# Editing a minibinder against an N-acetyltransferase domain-containing protein

Target, an N-acetyltransferase domain-containing protein: MLQRVEHLEIDPIKKVLKHATGPSEASLLKAVSMYKNDQAVLYKYGNKGCIGIALNHTNRARMCHIAVDEKYRNQGIALQMIKEIIRKYELTYIEAETDTEAVGFYKKCKFKIKSLGEKHPGVERFHCYLENEQLKSM

Starting binder: MPRFRVQYWFDMDEDEYGVNIKFEGIPGAIPIYLTPEQRRRLRKLLPEDEEYTLEELVEALREVLR

Co-folded model of the target and the binder:
Amino acid sequence: MLQRVEHLEIDPIKKVLKHATGPSEASLLKAVSMYKNDQAVLYKYGNKGCIGIALNHTNRARMCHIAVDEKYRNQGIALQMIKEIIRKYELTYIEAETDTEAVGFYKKCKFKIKSLGEKHPGVERFHCYLENEQLKSM
Amino acid sequence: MPRFRVQYWFDMDEDEYGVNIKFEGIPGAIPIYLTPEQRRRLRKLLPEDEEYTLEELVEALREVLR
């Protein structure tokens, strides 16, 4: 069961969230600021994983961050969190932007994948999304 | 008595904030655009995951939108 993270700065889940932010402390601070200002909502699955989403008024969501503690990876926790978010908000659309290292996960979850090209040399980005009928199959 | 729920939102592409008003048993929602401050204040008065009467909803909105 997902639980909303109310005080991210002091919550142990912050170290799990760090896996989904950039490598610098500045990237983590930017993410913490985003959730502190209610520009997105962060949920945790125990201390095992977290998912952050920005939801608009038409039940369309962007996954800002998704992370699972190293000890609990490959146990379906990331997919479970996505499914619970889809159900909770009755989403009509969910999307993420990712890299070559993580795009395989989204392919396995049957997300549609669209390359955004190389925004920097050697750094390909992907837009991954589920909509309408694909959401129902989750 | 009619029951209402609220769902707060933020549109990252448009940099817009607000709340959706949902009436139990009726599909869809009524979006109300809010400033970040108004949204923060309203969330304290009307937390998500609770049900409200129309009177409670109107009182909270009147307070925040002054």

All structures and changes in binding were predicted computationally, and none was confirmed by measurement.

## Mutant 1: aspartate 11 to phenylalanine, aspartate 49 to leucine

These binder edits reduced predicted engagement relative to the starting design, which remained the template. Both replaced acids with hydrophobic side chains, in the first strand and a loop. Neither design docked reliably, so no contact could explain the loss.

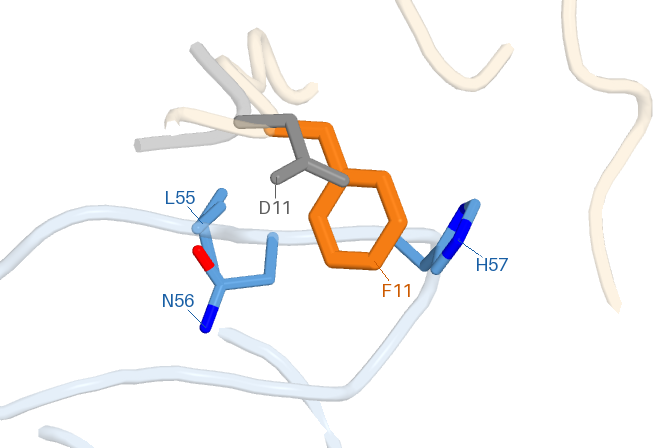
Aspartate 11 (gray) to phenylalanine (orange), with target Leu55, Asn56 and His57 (blue). These views use one predicted model apiece and draw its polar contacts as dashes; the discussion ignores those that don't recur across predictions.

## Mutant 2: tryptophan 9 to phenylalanine

Once this edit was made, the binder was predicted to grip about as tightly as the template. The smaller ring on the first strand left the binding mode unresolved and was not kept.

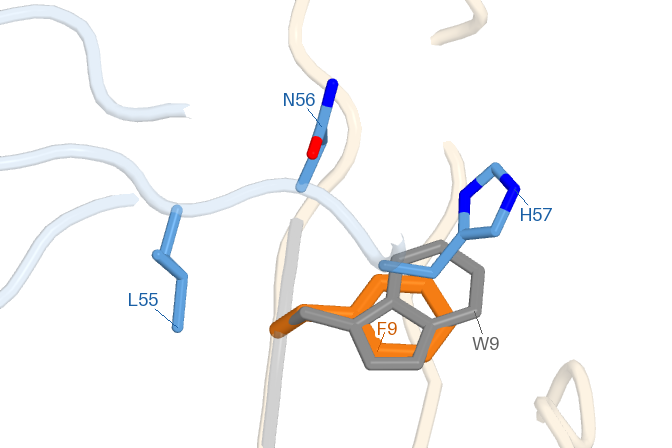
Tryptophan 9 to phenylalanine, with target Leu55, Asn56 and His57.

## Mutant 3: methionine 12 to glutamate

Changing methionine 12 to glutamate loosened the binder's predicted grip. A negative charge may have suited this loop poorly, though neither model was reliable enough to show why.

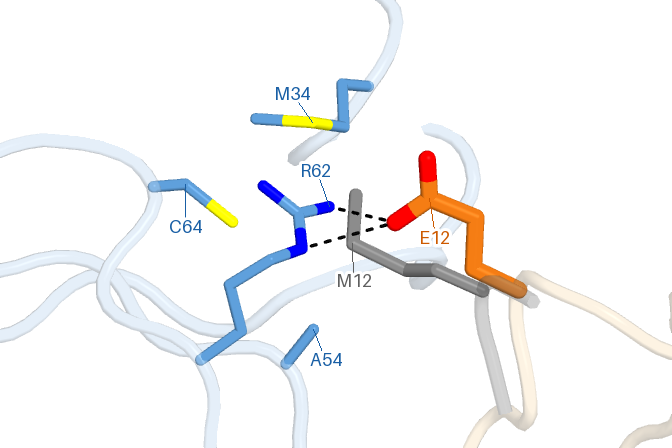
Methionine 12 to glutamate, with target Met34, Ala54, Arg62 and Cys64.

## Mutant 4: aspartate 13 to arginine, arginine 39 to asparagine, arginine 43 to glutamine

This mutant's predicted engagement faded. It reversed a loop charge and removed positive charge from the first helix, but offered no trustworthy complex to interpret. The starting design stayed the template.

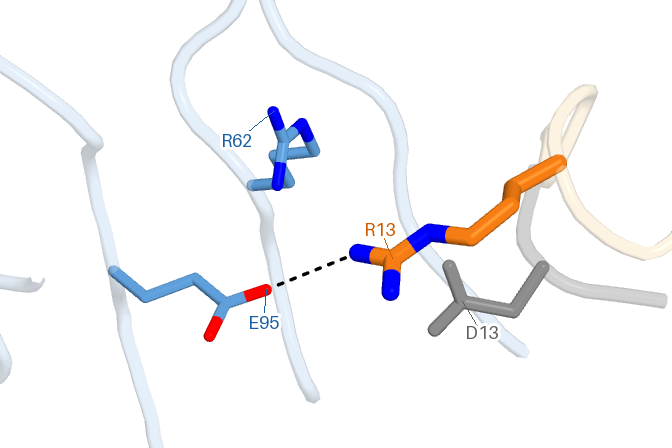
Aspartate 13 to arginine, with target Arg62 and Glu95.

## Mutant 5: glutamine 7 to tryptophan, methionine 12 to glutamine

When these edits were introduced, predicted binding improved, and a defined complex emerged. Binder Trp7 lay against target Asn59, Tyr89 and Glu90, while binder Gln12 touched target Ala54 and hydrogen-bonded to target Arg62. The broad ring, the neutral amide or both could have anchored it. This became the template.

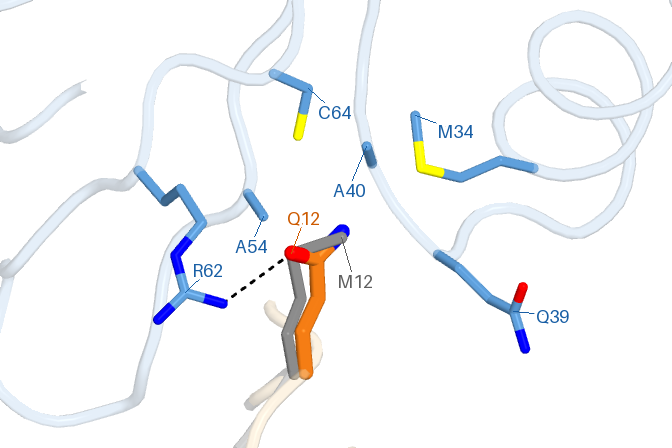
Methionine 12 to glutamine, with target Gln39, Ala54 and Arg62.

## Mutant 6: proline 36 to glutamine

With this helix edit, computed binding came out about equal to the template's. Unlike the proline, binder Gln36 hydrogen-bonded to the target's Asn37 backbone. Binder Arg5 also traded proximity to the like-charged target Lys88 for a salt bridge with target Glu90. These apparent gains brought no clear benefit, and the template stood.

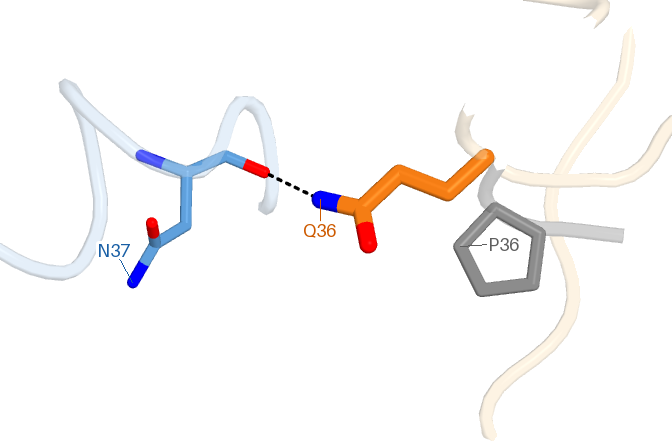
Proline 36 to glutamine, with target Asn37.

## Mutant 7: asparagine 20 to leucine

This second-strand edit improved predicted engagement and was carried forward. Binder Asn20 had touched target His57 and hydrogen-bonded to its backbone and to target Asn59. Leucine instead nestled against target Leu55, His57 and Asn59, suggesting that a nonpolar fit was worth more here than those bonds.

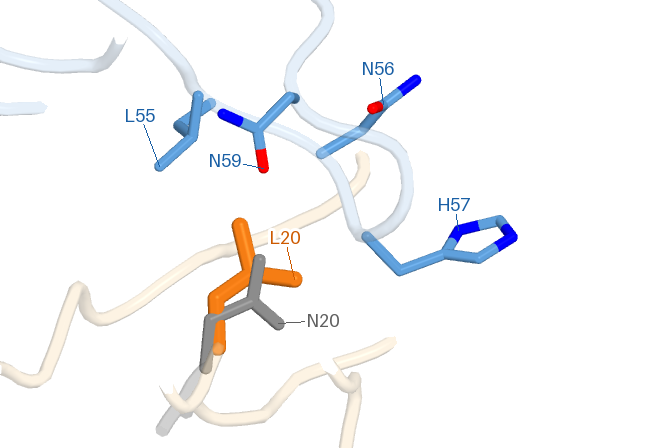
Asparagine 20 to leucine, with target Leu55, His57 and Asn59.

## Mutant 8: tyrosine 8 to asparagine, leucine 20 to phenylalanine, tyrosine 33 to glutamine

Once these edits were made, the modelled grip was far looser and the placement uncertain. Binder Tyr8 and Tyr33 had only grazed target Leu55 and His57, respectively. Phenylalanine may have crowded the leucine's site, or the tyrosines may have supported the binder's sheet; the effects could not be separated.

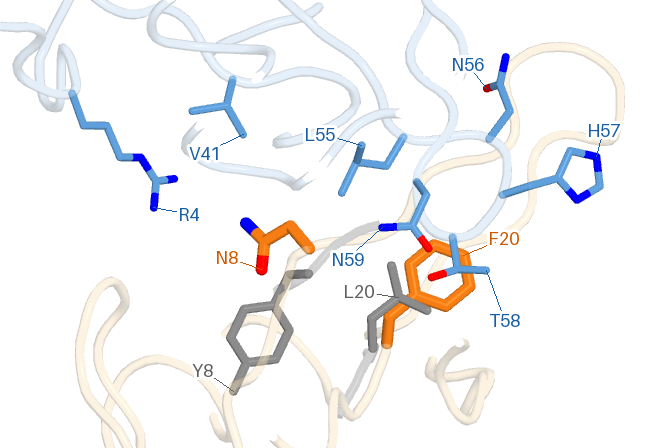
Leucine 20 to phenylalanine and tyrosine 8 to asparagine, with target Leu55, His57 and Asn59.

## Mutant 9: tryptophan 9 to phenylalanine

Changing tryptophan 9 to phenylalanine greatly tightened the predicted grip, giving a new template. Either ring rested on target Leu55, Asn56 and His57. However, binder Asp11 gained hydrogen bonds to target His57, and binder Tyr17 to the target's Asn37 backbone, while binder Arg39 released the target's Asp38 backbone. The smaller ring perhaps let its neighbours settle closer, a benefit that mutant 2 could have missed for lack of a defined interface.

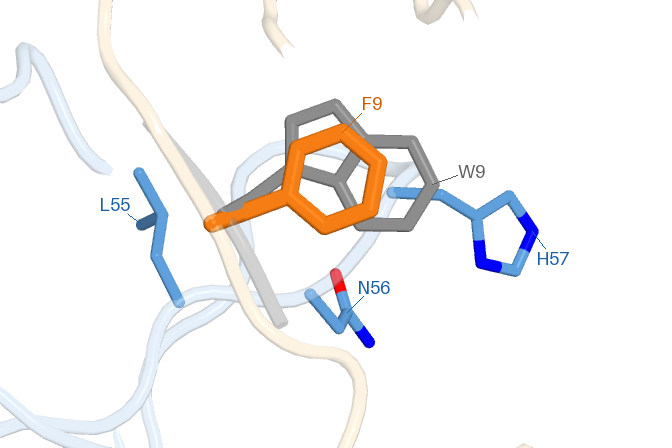
Tryptophan 9 to phenylalanine, with target Leu55, Asn56 and His57.

## Mutant 10: phenylalanine 9 to lysine

The lysine mutant's predicted engagement faded sharply, and it no longer docked convincingly. A flexible, charged chain was probably a poor substitute for a ring covering target Leu55, Asn56 and His57.

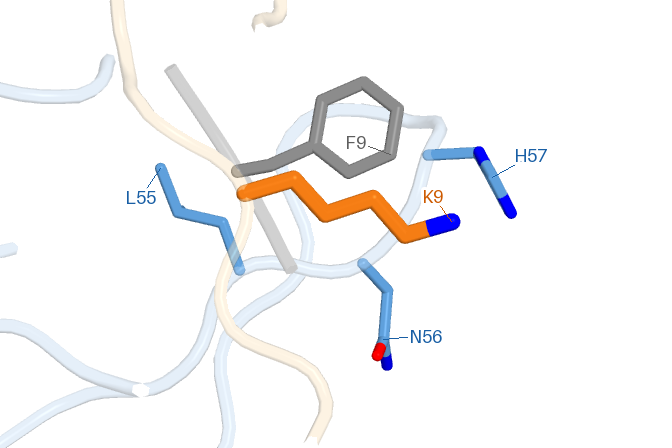
Phenylalanine 9 to lysine, with target Leu55, Asn56 and His57.

## Mutant 11: glutamate 48 to arginine

When this loop edit entered the template, predicted binding weakened greatly. Binder Glu48 had formed a salt bridge with target Arg4. Reversing the charge presumably turned attraction into repulsion, and no dependable binding mode remained.

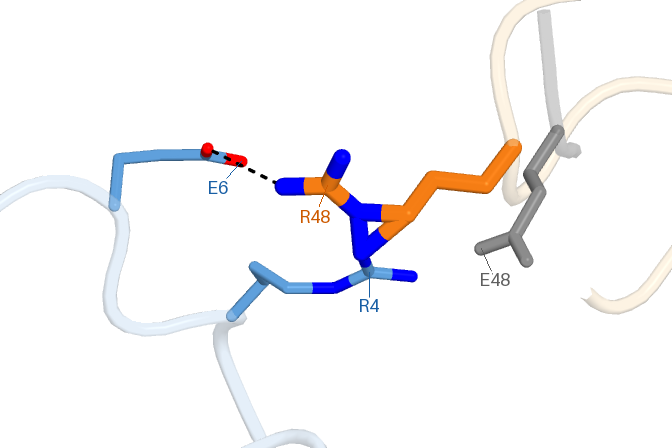
Glutamate 48 to arginine, with target Arg4 and Glu6.

## Mutant 12: aspartate 11 to leucine, tyrosine 17 to tryptophan

With this pair, computed binding came out far weaker. Binder Leu11 touched target Asn56 and His57 but could not reproduce aspartate's hydrogen bonds. Binder Trp17 met target Asp38 and Gln39 without tyrosine's bond to the target's Asn37 backbone. The salt bridge from binder Asp13 to target Arg62 also went, and gains elsewhere apparently could not compensate.

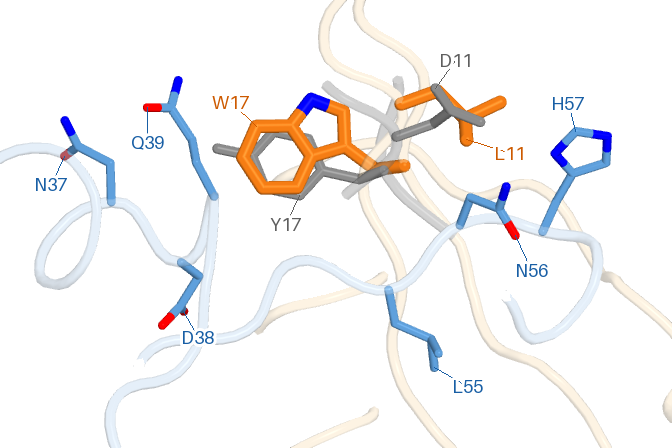
Aspartate 11 to leucine and tyrosine 17 to tryptophan, with target Asn37, Asp38 and His57.

## Mutant 13: tryptophan 7 to isoleucine, phenylalanine 9 to leucine, tyrosine 17 to methionine

Together these edits greatly reduced predicted engagement and left the docking unresolved. The binder lost the rings lying on target Tyr89, Leu55 and Asp38, respectively. Hydrophobicity alone seemed insufficient to replace their flat surfaces, though no single edit could be blamed.

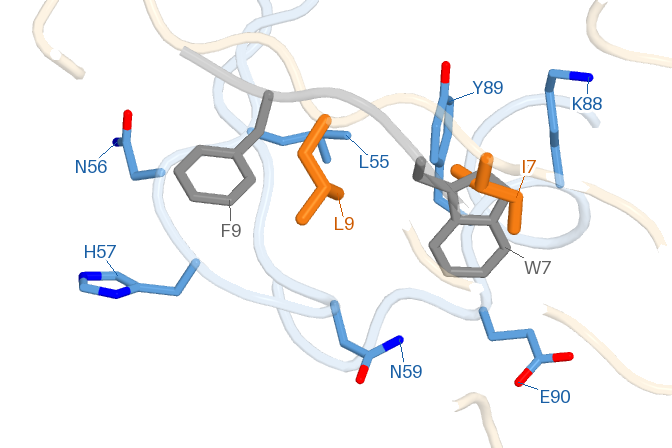
Tryptophan 7 to isoleucine and phenylalanine 9 to leucine, with target Leu55, His57 and Tyr89.

## Mutant 14: proline 36 to glutamine

Once this edit was made, the binder was predicted to grip more tightly, and it became the template. Where proline had made no lasting contact, glutamine hydrogen-bonded to target Asp38 and the target's Asn37 backbone. Binder Arg39 left the like-charged target Arg4 for the target's Asp38 backbone, and binder Glu48 bonded to target Tyr89, although some hydrogen bonding to target His57 was lost. The edits adopted since mutant 6 may have positioned the helix to benefit.

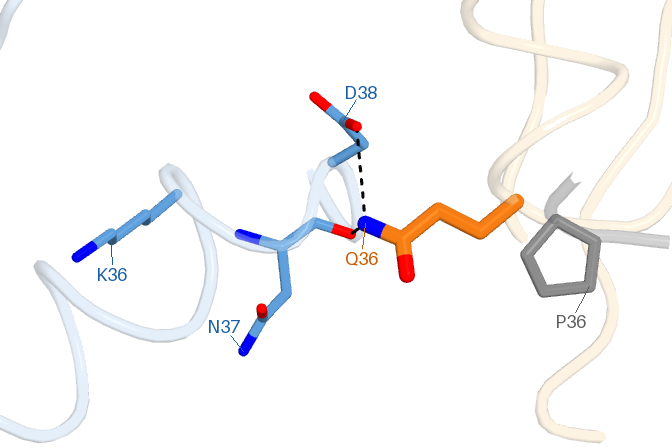
Proline 36 to glutamine, with target Lys36, Asn37 and Asp38.

## Mutant 15: aspartate 15 to glycine, arginine 39 to glutamine, glutamate 51 to leucine

These edits tightened the predicted grip, and all joined the template. Binder positions 15 and 51 had no persistent target contact before or after, and binder Gln39 merely brushed target Asp38, losing arginine's hydrogen bond. Binder Asp11 regained its bond to the target's His57 backbone, but the contacts did not clearly explain the improvement.

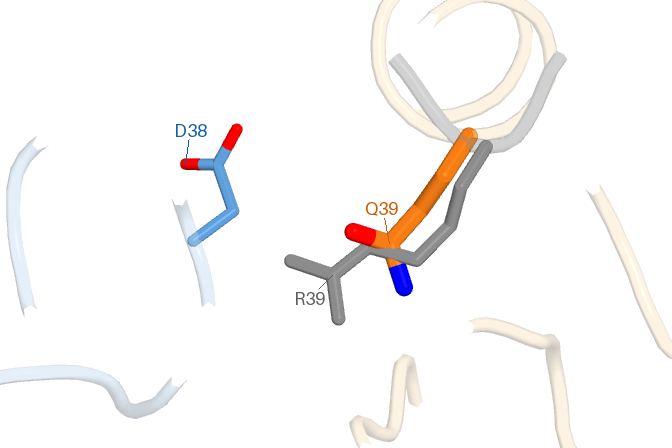
Binder arginine 39 to glutamine, with target Asp38.

## Mutant 16: leucine 20 to proline

The proline mutant's predicted engagement fell steeply. The binder shifted, with position 20 leaving target His57 and Asn59 for target Thr58, and binder Trp7 losing target Asn59 and Glu90. Proline lacks a backbone amide hydrogen and probably distorted the second strand.

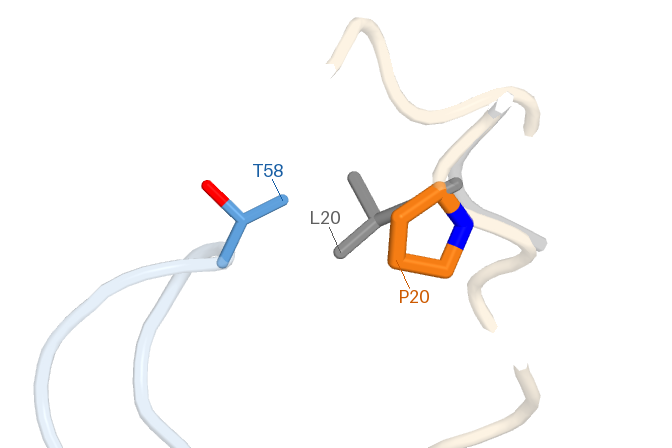
Leucine 20 to proline, with target Thr58 and the old binder superposed on the new pose.

## Mutant 17: tyrosine 17 to tryptophan

When this edit was introduced, predicted binding was essentially unchanged, and tyrosine stayed. Tryptophan preserved contact with target Asp38 and bonding to the target's Asn37 backbone, adding a backbone bond at target Asp38 but losing contact with target Gln39. This tolerance pointed to binder Leu11 as the likelier problem in mutant 12, although the templates differed.

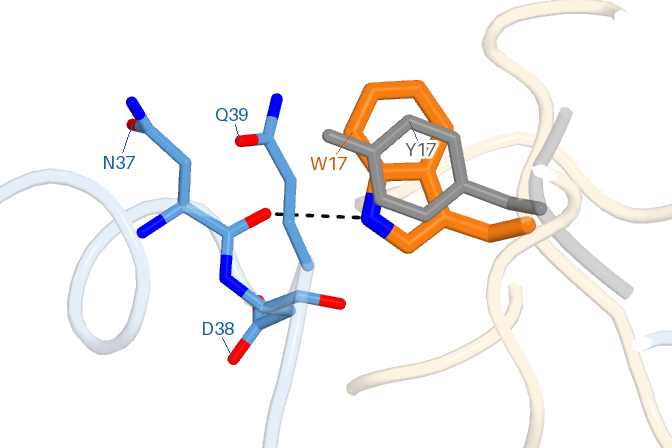
Tyrosine 17 to tryptophan, with target Asn37, Asp38 and Gln39.

## Mutant 18: aspartate 11 to glutamate, proline 31 to isoleucine

With these edits, computed binding came out far weaker, with no credible docking. Binder Asp11 had hydrogen-bonded to target His57, and binder Pro31 had leaned on it. A longer acid or a bulkier neighbour could have spoiled that fit.

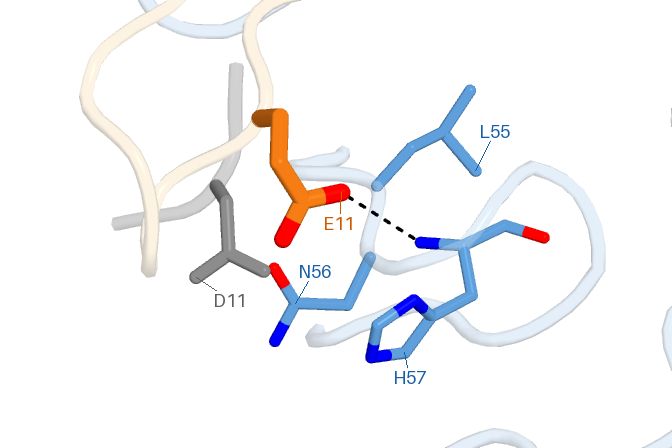
Aspartate 11 to glutamate, with target Leu55, Asn56 and His57.

## Mutant 19: phenylalanine 10 to tyrosine

This edit left predicted engagement comparable to the template's and was not adopted. Both residues lay against target Gln39 and paired backbone to backbone with target Leu55, so the hydroxyl apparently added little.

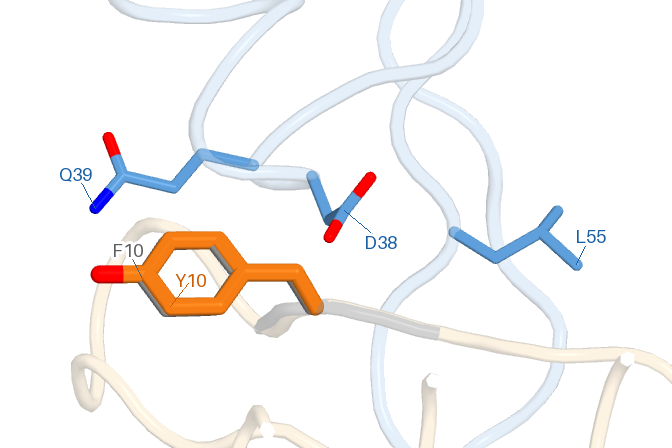
Phenylalanine 10 to tyrosine, with target Asp38, Gln39 and Leu55.

## What the predictions favored

The best design was mutant 15, predicted to bind far better than the start: MPRFRVWYFFDQDEGEYGVLIKFEGIPGAIPIYLTQEQQRRLRKLLPEDELYTLEELVEALREVLR

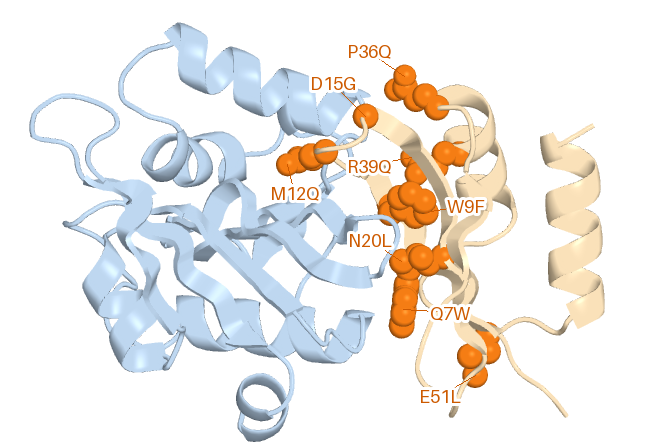
The final complex, with the target pale blue, the binder pale orange and side chains changed from the start as orange spheres.

The binder had acquired Trp7, Phe9, Gln12, Gly15, Leu20, Gln36, Gln39 and Leu51. Its first strand carried much of the interface, pairing with target Leu55 through binder position 10. The predictions favored a broad ring at 7 against target Tyr89, phenylalanine at 9, and aspartate at 11 and leucine at 20 around target His57. Either aromatic tried at 10 or 17 served.

Around this core, the favored design placed neutral amides at 12 and 36, bonding to target Arg62 and Asn37. Its acid at 13 paired with target Arg62, and those at 48 and 49 with target Lys88.

The predictions argued against lysine at binder position 9, proline at 20, arginine at 48 and, in the starting design, glutamate at 12. Replacing binder Asp11 or stripping several interface rings was also disfavored, though only tested through combined edits.